Reshaping a nanobody against a helical surface of ClpS

A binder for this site has to cover greasy side chains while accommodating the charged ones between them. The helical surface mixes methionine, leucine, valine and tryptophan with glutamate, arginine and neutral polar groups, and burying any polar group without a partner costs energy. The target is the ATP-dependent Clp protease adapter protein ClpS from Candidatus Nitrosoglobus terrae, and the binder is a nanobody (VHH). Every structure and every effect on binding described here comes from computation, not experiment.

Target sequence: MGWLMGKLYPDEGNKDIFAIGVAKPKIKPPSMYKVVMLNDDYTPMEFVVKILQTFFAMNLEQATRIMWQVHIEGQGICGVFTYEIAETKMAQVNEYSVNNQHPLKCILEKA

Starting nanobody: QVQLQESGGGLVQPGGSLRLSCAASGTLLSEKFVGWYRQAPGKERELVASIMPDNIALYAESVEGRFTISRDNVKNTLYLQMNSLKPEDTAMYYCRDFFSVSWGQGTQVTVSS

The two are predicted to dock like this:
């Protein structure tokens, strides 16, 4: 019994009724990704707050809490999205930071 | 016991200015992350300006360039200078330690013709 099928999915495998001999695909929720901001010693706190407000639609209180978390804990979660949206958000932040000559970076982590 | 007392609100015409004050006792504002919040009728309270112990000031986009937060450490008083006021700035204004959960009575700002 080296592997188990079916227990990892909402439905049992190929038991649906649509076509004998052809499995109807099961639609799974898309995998979600965290956009994680990383601390550095050079990016001004005001810039971090501006980024969070601009690219993650945070109000001042939310942006300030995440900025503080990044500063104290070394990183903070900016949001959770599908892969394509998370990648876009990460790219926007990283490009904007480079264009403003700051080392601020985001990375993706699977949620 | 820590007490924060807001004052300086009032009625003002669009384009006008007001300065709000927040007098503190039982704590030193120079050591706190403090800010100004506002609540308009039917809206949630929002942080509009904050100042850190090292004097870094942070602003909501809706007020940036018009509002200035400052602190007088001798008087232990937080200020909010509000310029170019708009009807949308009408709200009850509160000062508060960023990490606190308690609220004062606030001071009303009304911007109308």
């Amino acid at each position: 019994m080296g592997w188990l099928m079916g227990k990892l999915y909402p439905d049992e495998g190929n038991k649906d009724i649509f076509a004998i001999g052809v499995a109807k695909p099961k639609i799974k929720p898309p995998s979600m990704y965290k956009v994680v901001m990383l601390n550095d010693d050079y990016t001004p706190m005001e810039f971090v707050v501006k980024i969070l407000q601009t690219f993650f639609a945070m109000n001042l209180e939310q942006a300030t809490r995440i900025m503080w978390q990044v500063h104290i804990e070394g990183q903070g979660i900016c949001g959770v999205f599908t892969y394509e949206i998370a990648e876009t958000k990460m790219a926007q932040v990283n490009e904007y930071s480079v264009n403003n000559q700051h080392p601020l970076k985001c990375i993706l982590e699977k949620a | 016991q820590v007490q924060l007392q807001e004052s300086g609100g009032g009625l003002v015409q669009p384009g006008g200015s007001l300065r709000l004050s927040c007098a503190a006792s039982g704590t030193l504002l120079s050591e706190k992350f403090v800010g100004w919040y506002r609540q308009a009728p039917g809206k949630e309270r929002e942080l509009v300006a904050s100042i850190m112990p090292d004097n870094i000031a942070l602003y909501a986009e809706s007020v940036e360039g018009r509002f200035t937060i400052s602190r007088d450490n001798v008087k232990n008083t937080l200020y909010l200078q509000m310029n170019s006021l708009k009807p949308e700035d009408t709200a009850m204004y509160y000062c508060r330690d960023f990490f606190s959960v308690s609220w004062g009575q606030g001071t009303q700002v009304t911007v109308s013709s």

Numbering runs sequentially along each chain and follows no antibody scheme. All replacements are in the nanobody, and each variant is compared with the template, meaning the best design so far.

1. F98Q comes out behind in the prediction. In the template, Phe98 of CDR3 lies against the target's Glu61, Thr64 and Arg65, with a backbone hydrogen bond to Arg65. The glutamine variant has no reliable modelled pose. A polar amide may be a poor substitute for a ring covering the carbon-rich parts of those side chains.

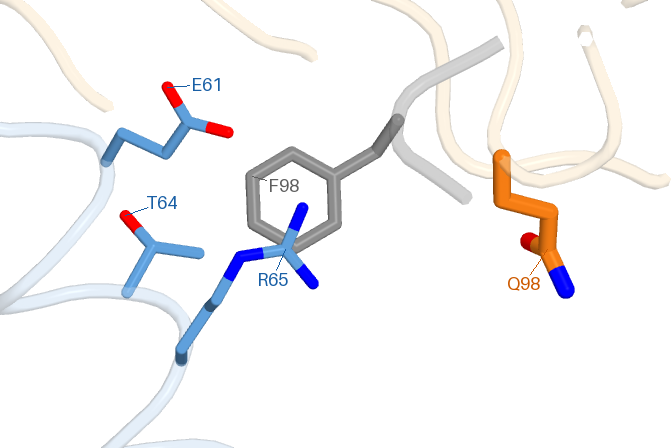
F98Q, overlaid on the template's pose, near target Glu61, Thr64 and Arg65, with the old side chain gray, the new one orange and target residues blue. Only one of the repeated predictions is pictured each time, with dashes for its possible hydrogen bonds; some don't hold up in repeat predictions, and the text doesn't count them.

2. I56V with F98L is predicted to bind worse. Ile56 in CDR2 rests on target Glu46, while Phe98 covers the patch around Thr64. Both replacements stay hydrophobic but remove bulk. The variant cannot be placed with confidence, and neither change can be blamed separately.

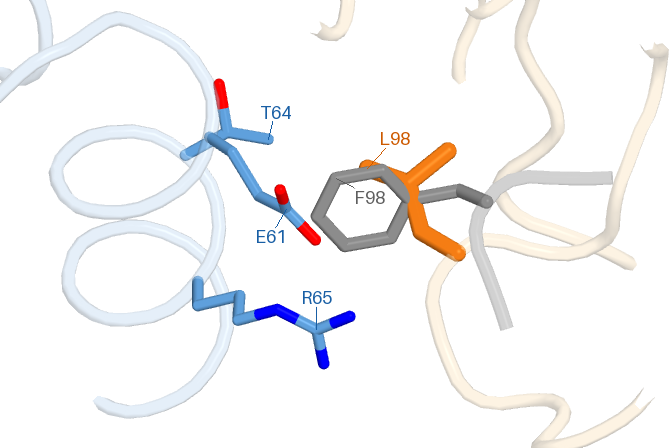
F98L beside target Glu61, Thr64 and Arg65.

3. A57K is favored by the calculation and becomes the template. This CDR2 position only grazes target Glu46, as either alanine or lysine. A positive charge near a glutamate could help at a distance, but no salt bridge appears, so the contacts leave the gain unexplained.

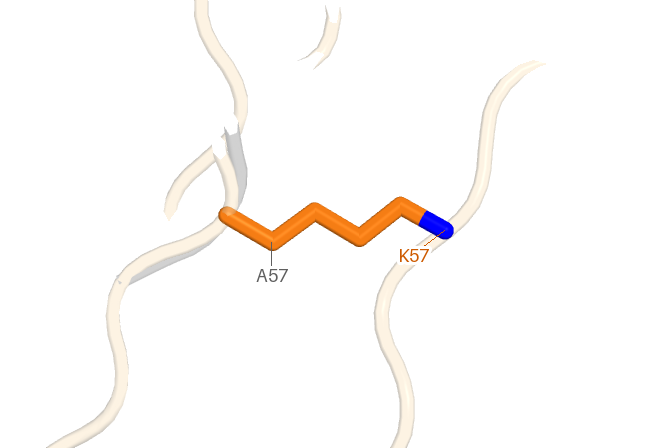
A57K, with no target residue close enough to be drawn.

4. R96V together with F98Y is expected to reduce affinity sharply. Arg96 in CDR3 sits near the like charge of target Arg65, so removing it might seem useful. The pair also adds a hydroxyl to the ring facing Glu61, Thor64 and Arg65 on the target. No dependable pose results, and any relief from repulsion is not enough to carry the pair.

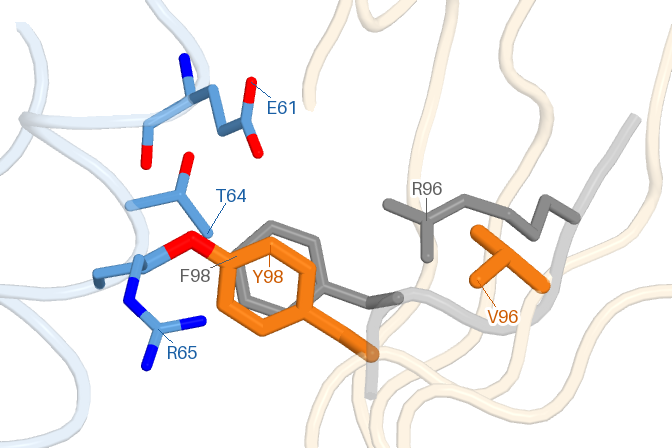
F98Y and R96V, with target Glu61, Thr64 and Arg65.

5. L58I plus F99V falls far behind in the prediction. Leu58 in CDR2 contacts the target's Glu46 and Val49, and Phe99 in CDR3 leans on its Trp68. Isoleucine moves a branch closer to the backbone, while valine gives up an aromatic ring. With the pose uncertain, their effects cannot be separated.

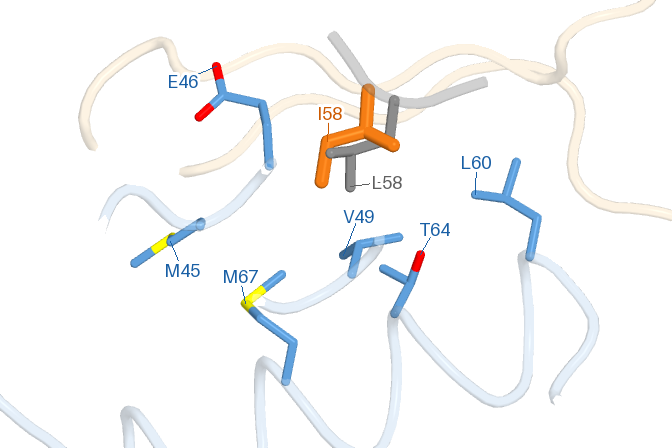
L58I among target Met45, Glu46, Val49, Leu60, Thr64 and Met67.

6. F98W with F99Y is strongly disfavored by the calculation. The two CDR3 phenylalanines span the target from Glu61 to Trp68. Both replacements are larger aromatics with a polar group, which may be hard to accommodate, though the model offers no trustworthy pose in which to check.

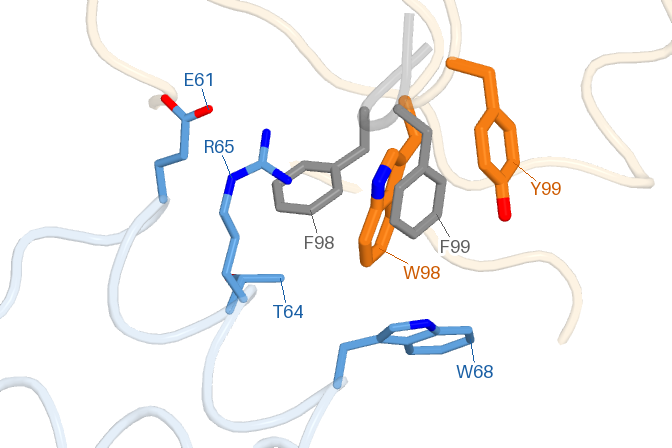
F98W and F99Y, overlaid on the template's pose, near target Glu61, Thr64, Arg65 and Trp68.

7. F98L on its own is expected to give a much weaker binder. The flat ring against target Glu61, Thr64 and Arg65 becomes a smaller, branched side chain, and the placement of the nanobody becomes uncertain. This template seems to rely on the ring.

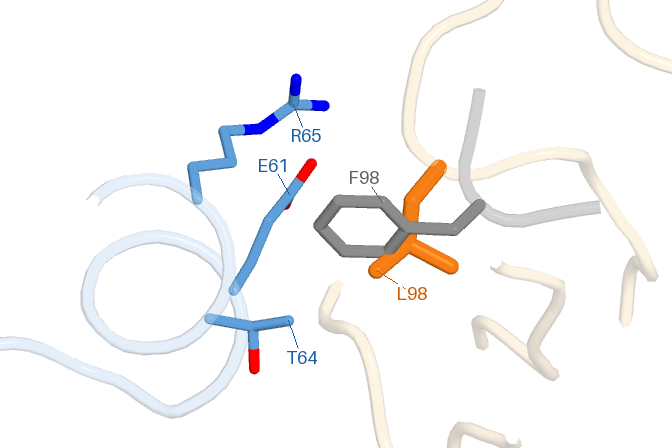
F98L facing target Glu61, Thr64 and Arg65.

8. I56S is predicted to bind far worse. In the current template, Ile56 covers target Met45 and Glu46. Serine is too short and polar to offer the same cover, a plausible cost in this setting, but the variant yields no convincing pose.

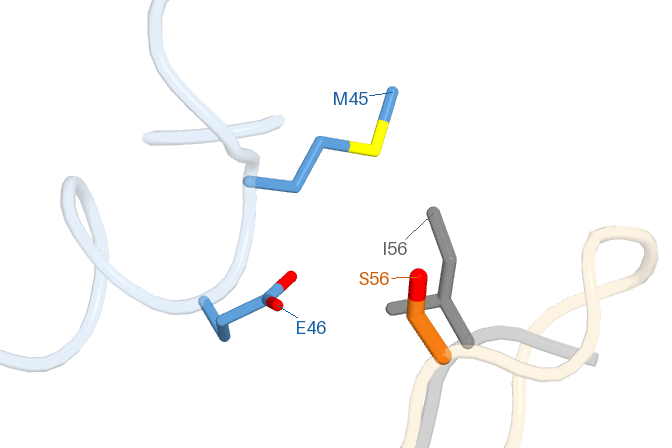
I56S next to target Met45 and Glu46.

9. F33G combined with F98Y comes out far behind in the prediction. Phe33 in CDR1 and Phe98 both touch target Thr64. Glycine removes one side chain and loosens the backbone, while tyrosine makes the other more polar. The pose is again unresolved, and the loss belongs to the pair.

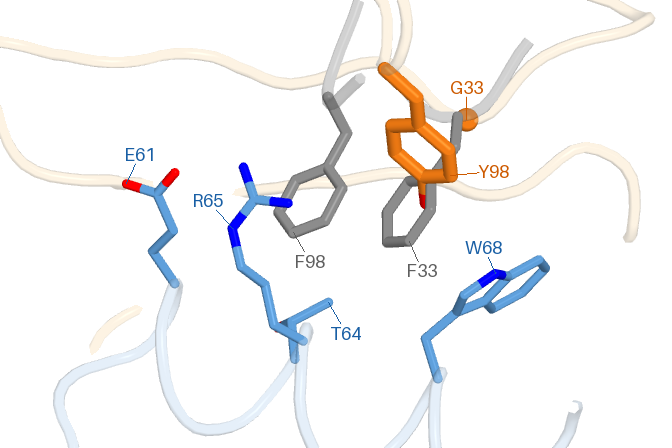
F98Y and F33G, overlaid on the template's pose, near target Glu61, Thr64, Arg65 and Trp68.

10. F33L with L58I is expected to enhance affinity, and both are carried forward. Leu33 keeps the contact with target Thr64 and also reaches Trp68. Ile58 trades leucine's firm contact with target Glu46 and Val49 for a light touch that extends to Leu60, Thr64 and Met67. Elsewhere, the nanobody's Tyr37 now lies against target Glu61 and hydrogen bonds to it, and its Met52 meets target Met67. The nanobody's Ala60 and Glu61 let go of target Leu60 and Gln53, respectively. The pair may let the surfaces settle together better, and it shows that Ile58, also present in variant 5, can work with a different partner.

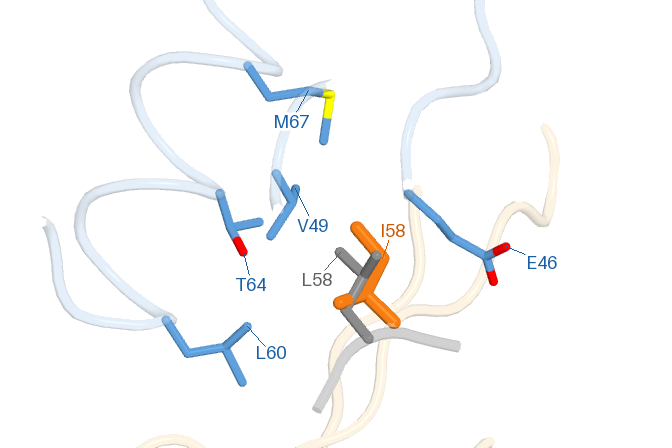
L58I among target Glu46, Val49, Leu60, Thr64 and Met67.

11. F98L, applied to this new template, comes out ahead in the prediction and is kept. Leucine still contacts target Thr64 and Arg65, but loses phenylalanine's contact with Glu61 and the backbone hydrogen bond to Arg65. Those losses do not explain a gain. Since the only sequence differences from variant 7 are Leu33 and Ile58, that pair evidently changes what suits position 98, perhaps because Tyr37 now engages target Glu61.

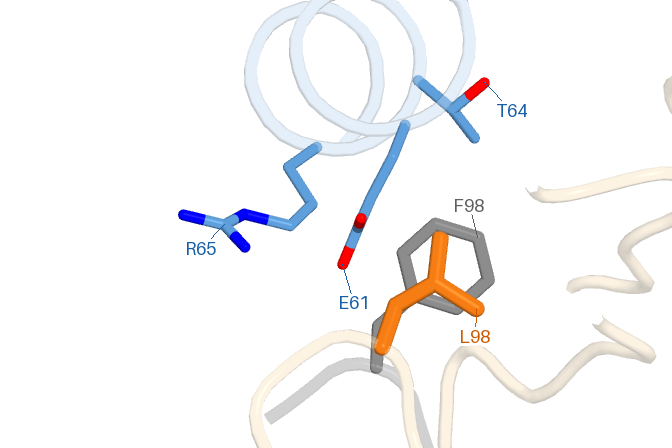
F98L alongside target Glu61, Thr64 and Arg65.

12. I56S with S100G is predicted to bind better, giving a new template. Ile56 by now rests only on target Met45, which serine merely brushes. Position 100 in CDR3 has no steady target contact before or after, but neighboring Phe99 gains one with target Gln69. Glycine may let the loop adjust, and Ile56 may matter less than it did in variant 8. Neither replacement is tested alone on this template.

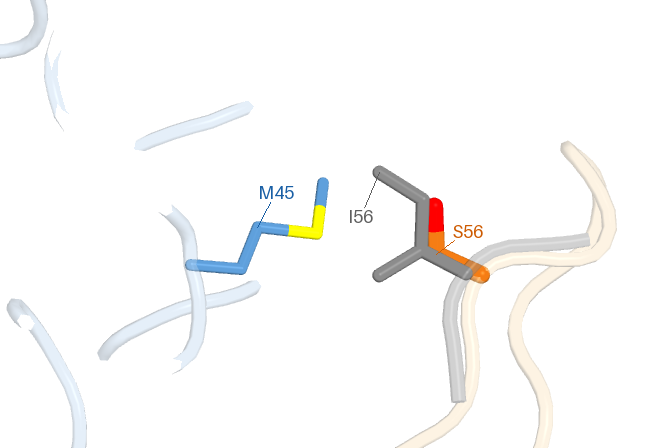
I56S beside target Met45.

13. I58M plus F99D is expected to be a far weaker binder. The pose shifts, with Met58 contacting target Met45, Met67, Trp68 and His71 where Ile58 met Met45 and Glu46. Asp99 forms a salt bridge with target Arg65 in place of phenylalanine's packing against Arg65 and Gln69. The nanobody's Tyr37 leaves target Glu61 for Leu60 and Thr64, and its Leu33 loses Thr64. The new ion pair apparently cannot pay for the rearrangement.

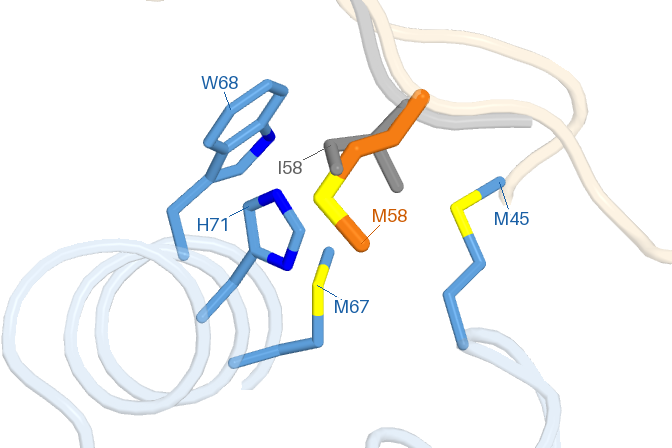
I58M, with the template overlaid on the new pose, near target Met45, Met67, Trp68 and His71.

14. L28I with M52L is disfavored by the calculation. Position 28 in CDR1 makes no lasting target contact in either form. In CDR2, Leu52 keeps methionine's contact with target Trp68 and adds Met45 and Met67, while Phe99 also reaches Trp68. However, Ile58 loses target Glu46, and Arg96 comes close to target Arg65. That repulsion may offset the extra packing.

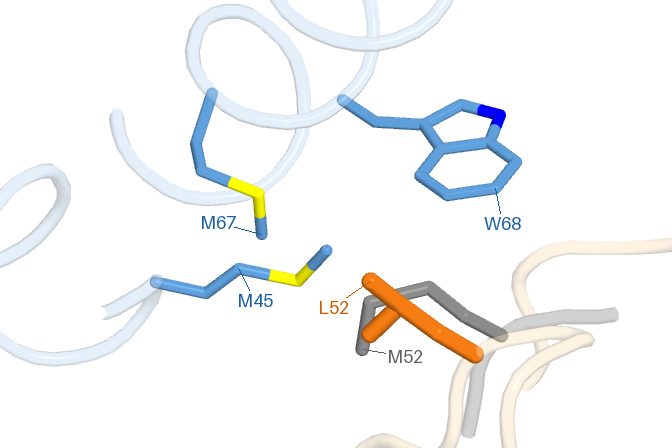
M52L near target Met45, Met67 and Trp68.

15. L98D and F99Y together are predicted to bind much worse. Leu98 covers target Thr64 and Arg65, whereas aspartate only skims Arg65 and forms no salt bridge. Tyr99 has no steady contact where phenylalanine met target Arg65 and Gln69, and Arg96 again approaches Arg65. CDR3 appears to give up its nonpolar hold with little in return.

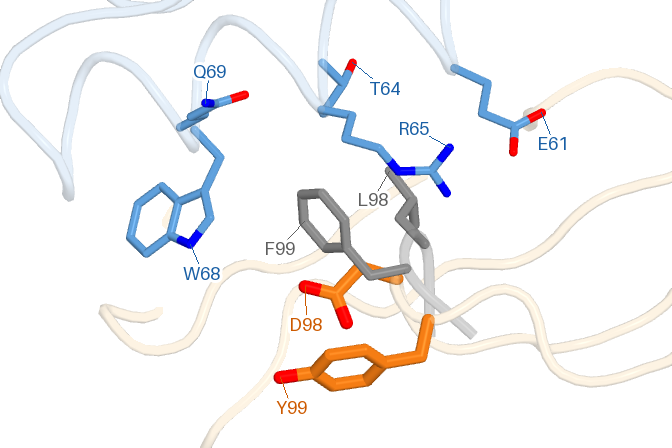
L98D and F99Y, with target Glu61, Thr64, Arg65, Trp68 and Gln69.

16. L33N with S50Y is expected to reduce affinity greatly. Ser50 in CDR2 just reaches target Thr64, while tyrosine hydrogen bonds to it and presses against both it and Leu60. Asn33, however, retains only a faint touch on target Trp68 and loses Thr64. Pro53 also leaves target Trp68, Leu98 leaves Thr64, and Arg96 loses the salt bridge it makes with target Glu61 in the template. Added bulk, added polarity or both may disturb the surrounding fit.

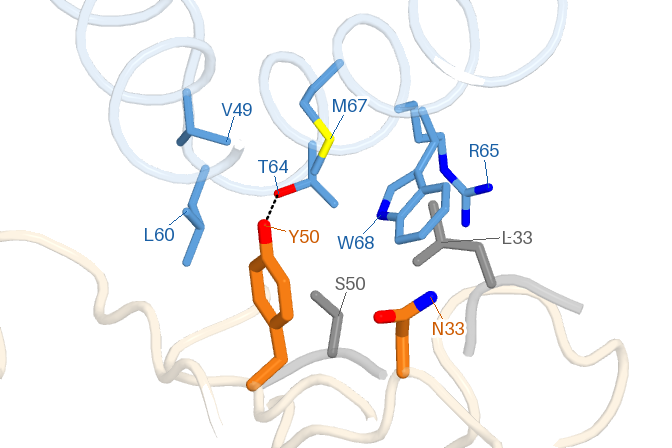
S50Y and L33N, with target Val49, Leu60, Thr64, Arg65, Met67 and Trp68.

17. P53D lands far behind in the prediction. Pro53 in CDR2 sits against target Trp68, and so does the aspartate. Phe99 moves from target Gln69 to Trp68, Met52 gains target Met45, and Arg96 nears target Arg65. A carboxylate is probably a poorer partner for the indole ring, and the loop also loses proline's backbone restraint.

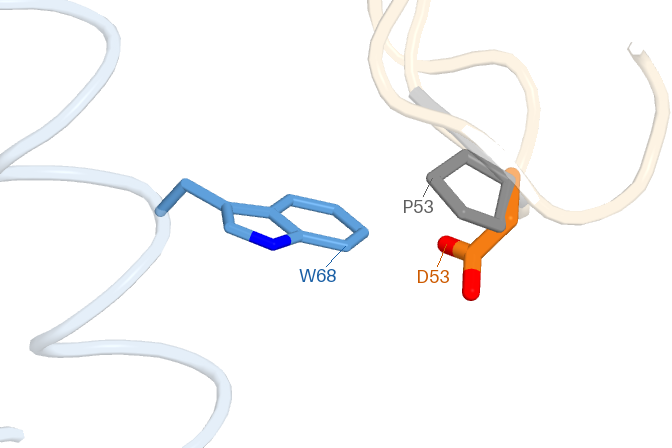
P53D against target Trp68.

18. P53V is heavily disfavored by the calculation. Valine preserves the contact with target Trp68, and Ile58 gains target Val49, but Phe99 loses target Gln69. Since a nonpolar replacement also fares badly, charge is unlikely to be the whole story in variant 17. Proline's ring shape or rigidity probably matters.

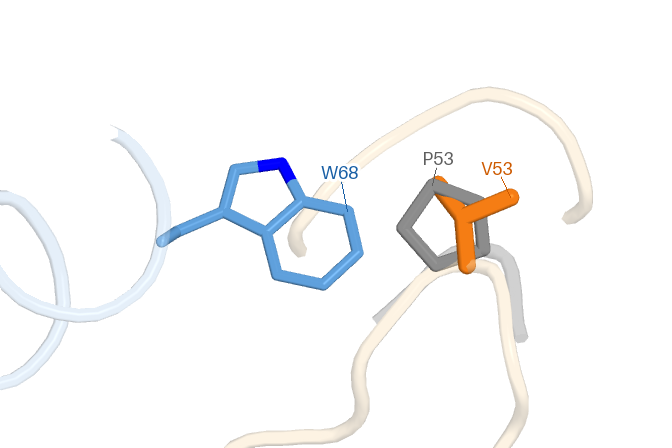
P53V against target Trp68.

19. S50I is expected to make a much weaker binder. Isoleucine turns serine's light touch on target Thr64 into firm packing, and Ile58 gains target Val49. Yet Leu33 loses target Thr64, Met52 loses Trp68, and Phe99 swaps Gln69 for Trp68. As in variant 16, a larger residue at position 50 seems to gain its contact at its neighbors' expense.

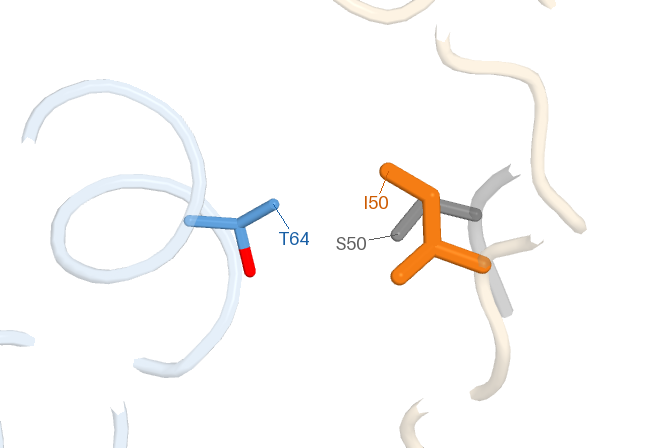
S50I beside target Thr64.

The best design overall is variant 12, which carries F33L, I56S, A57K, L58I, F98L and S100G. It is predicted to bind far better than the starting nanobody, and its interface is modelled with confidence.

Final nanobody: QVQLQESGGGLVQPGGSLRLSCAASGTLLSEKLVGWYRQAPGKERELVASIMPDNSKIYAESVEGRFTISRDNVKNTLYLQMNSLKPEDTAMYYCRDLFGVSWGQGTQVTVSS

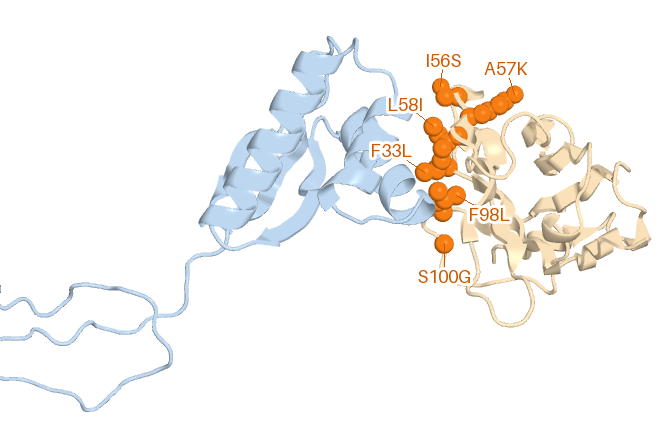
The whole final complex, with the target pale blue, the nanobody pale orange and side chains that differ from the start as orange spheres.

The predictions favor nonpolar cover over the target's Thr64, Arg65 and Trp68. The nanobody supplies it with Leu33 across Thr64 and Trp68, Met52 and Pro53 on Trp68, Leu98 on Thr64 and Arg65, and Phe99 on Arg65 and Gln69. Alongside, Ile58 covers target Met45 and Glu46, and framework Leu47 covers target Leu60 and Glu61. The polar anchor is target Glu61, which takes a hydrogen bond from Tyr37 and a salt bridge from Arg96. Lys57 is also favored, for reasons the contacts do not show.

The clearest things to avoid, according to the calculations, are replacing Pro53 and enlarging Ser50. Polar residues at 33 or 98 and departures from Phe99 also fare poorly, though mostly in paired replacements. A new salt bridge or extra packing is no guarantee if it displaces existing contacts. Context matters too: Leu98 is favored only once Leu33 and Ile58 are present, and Ser56 only in that later setting together with Gly100.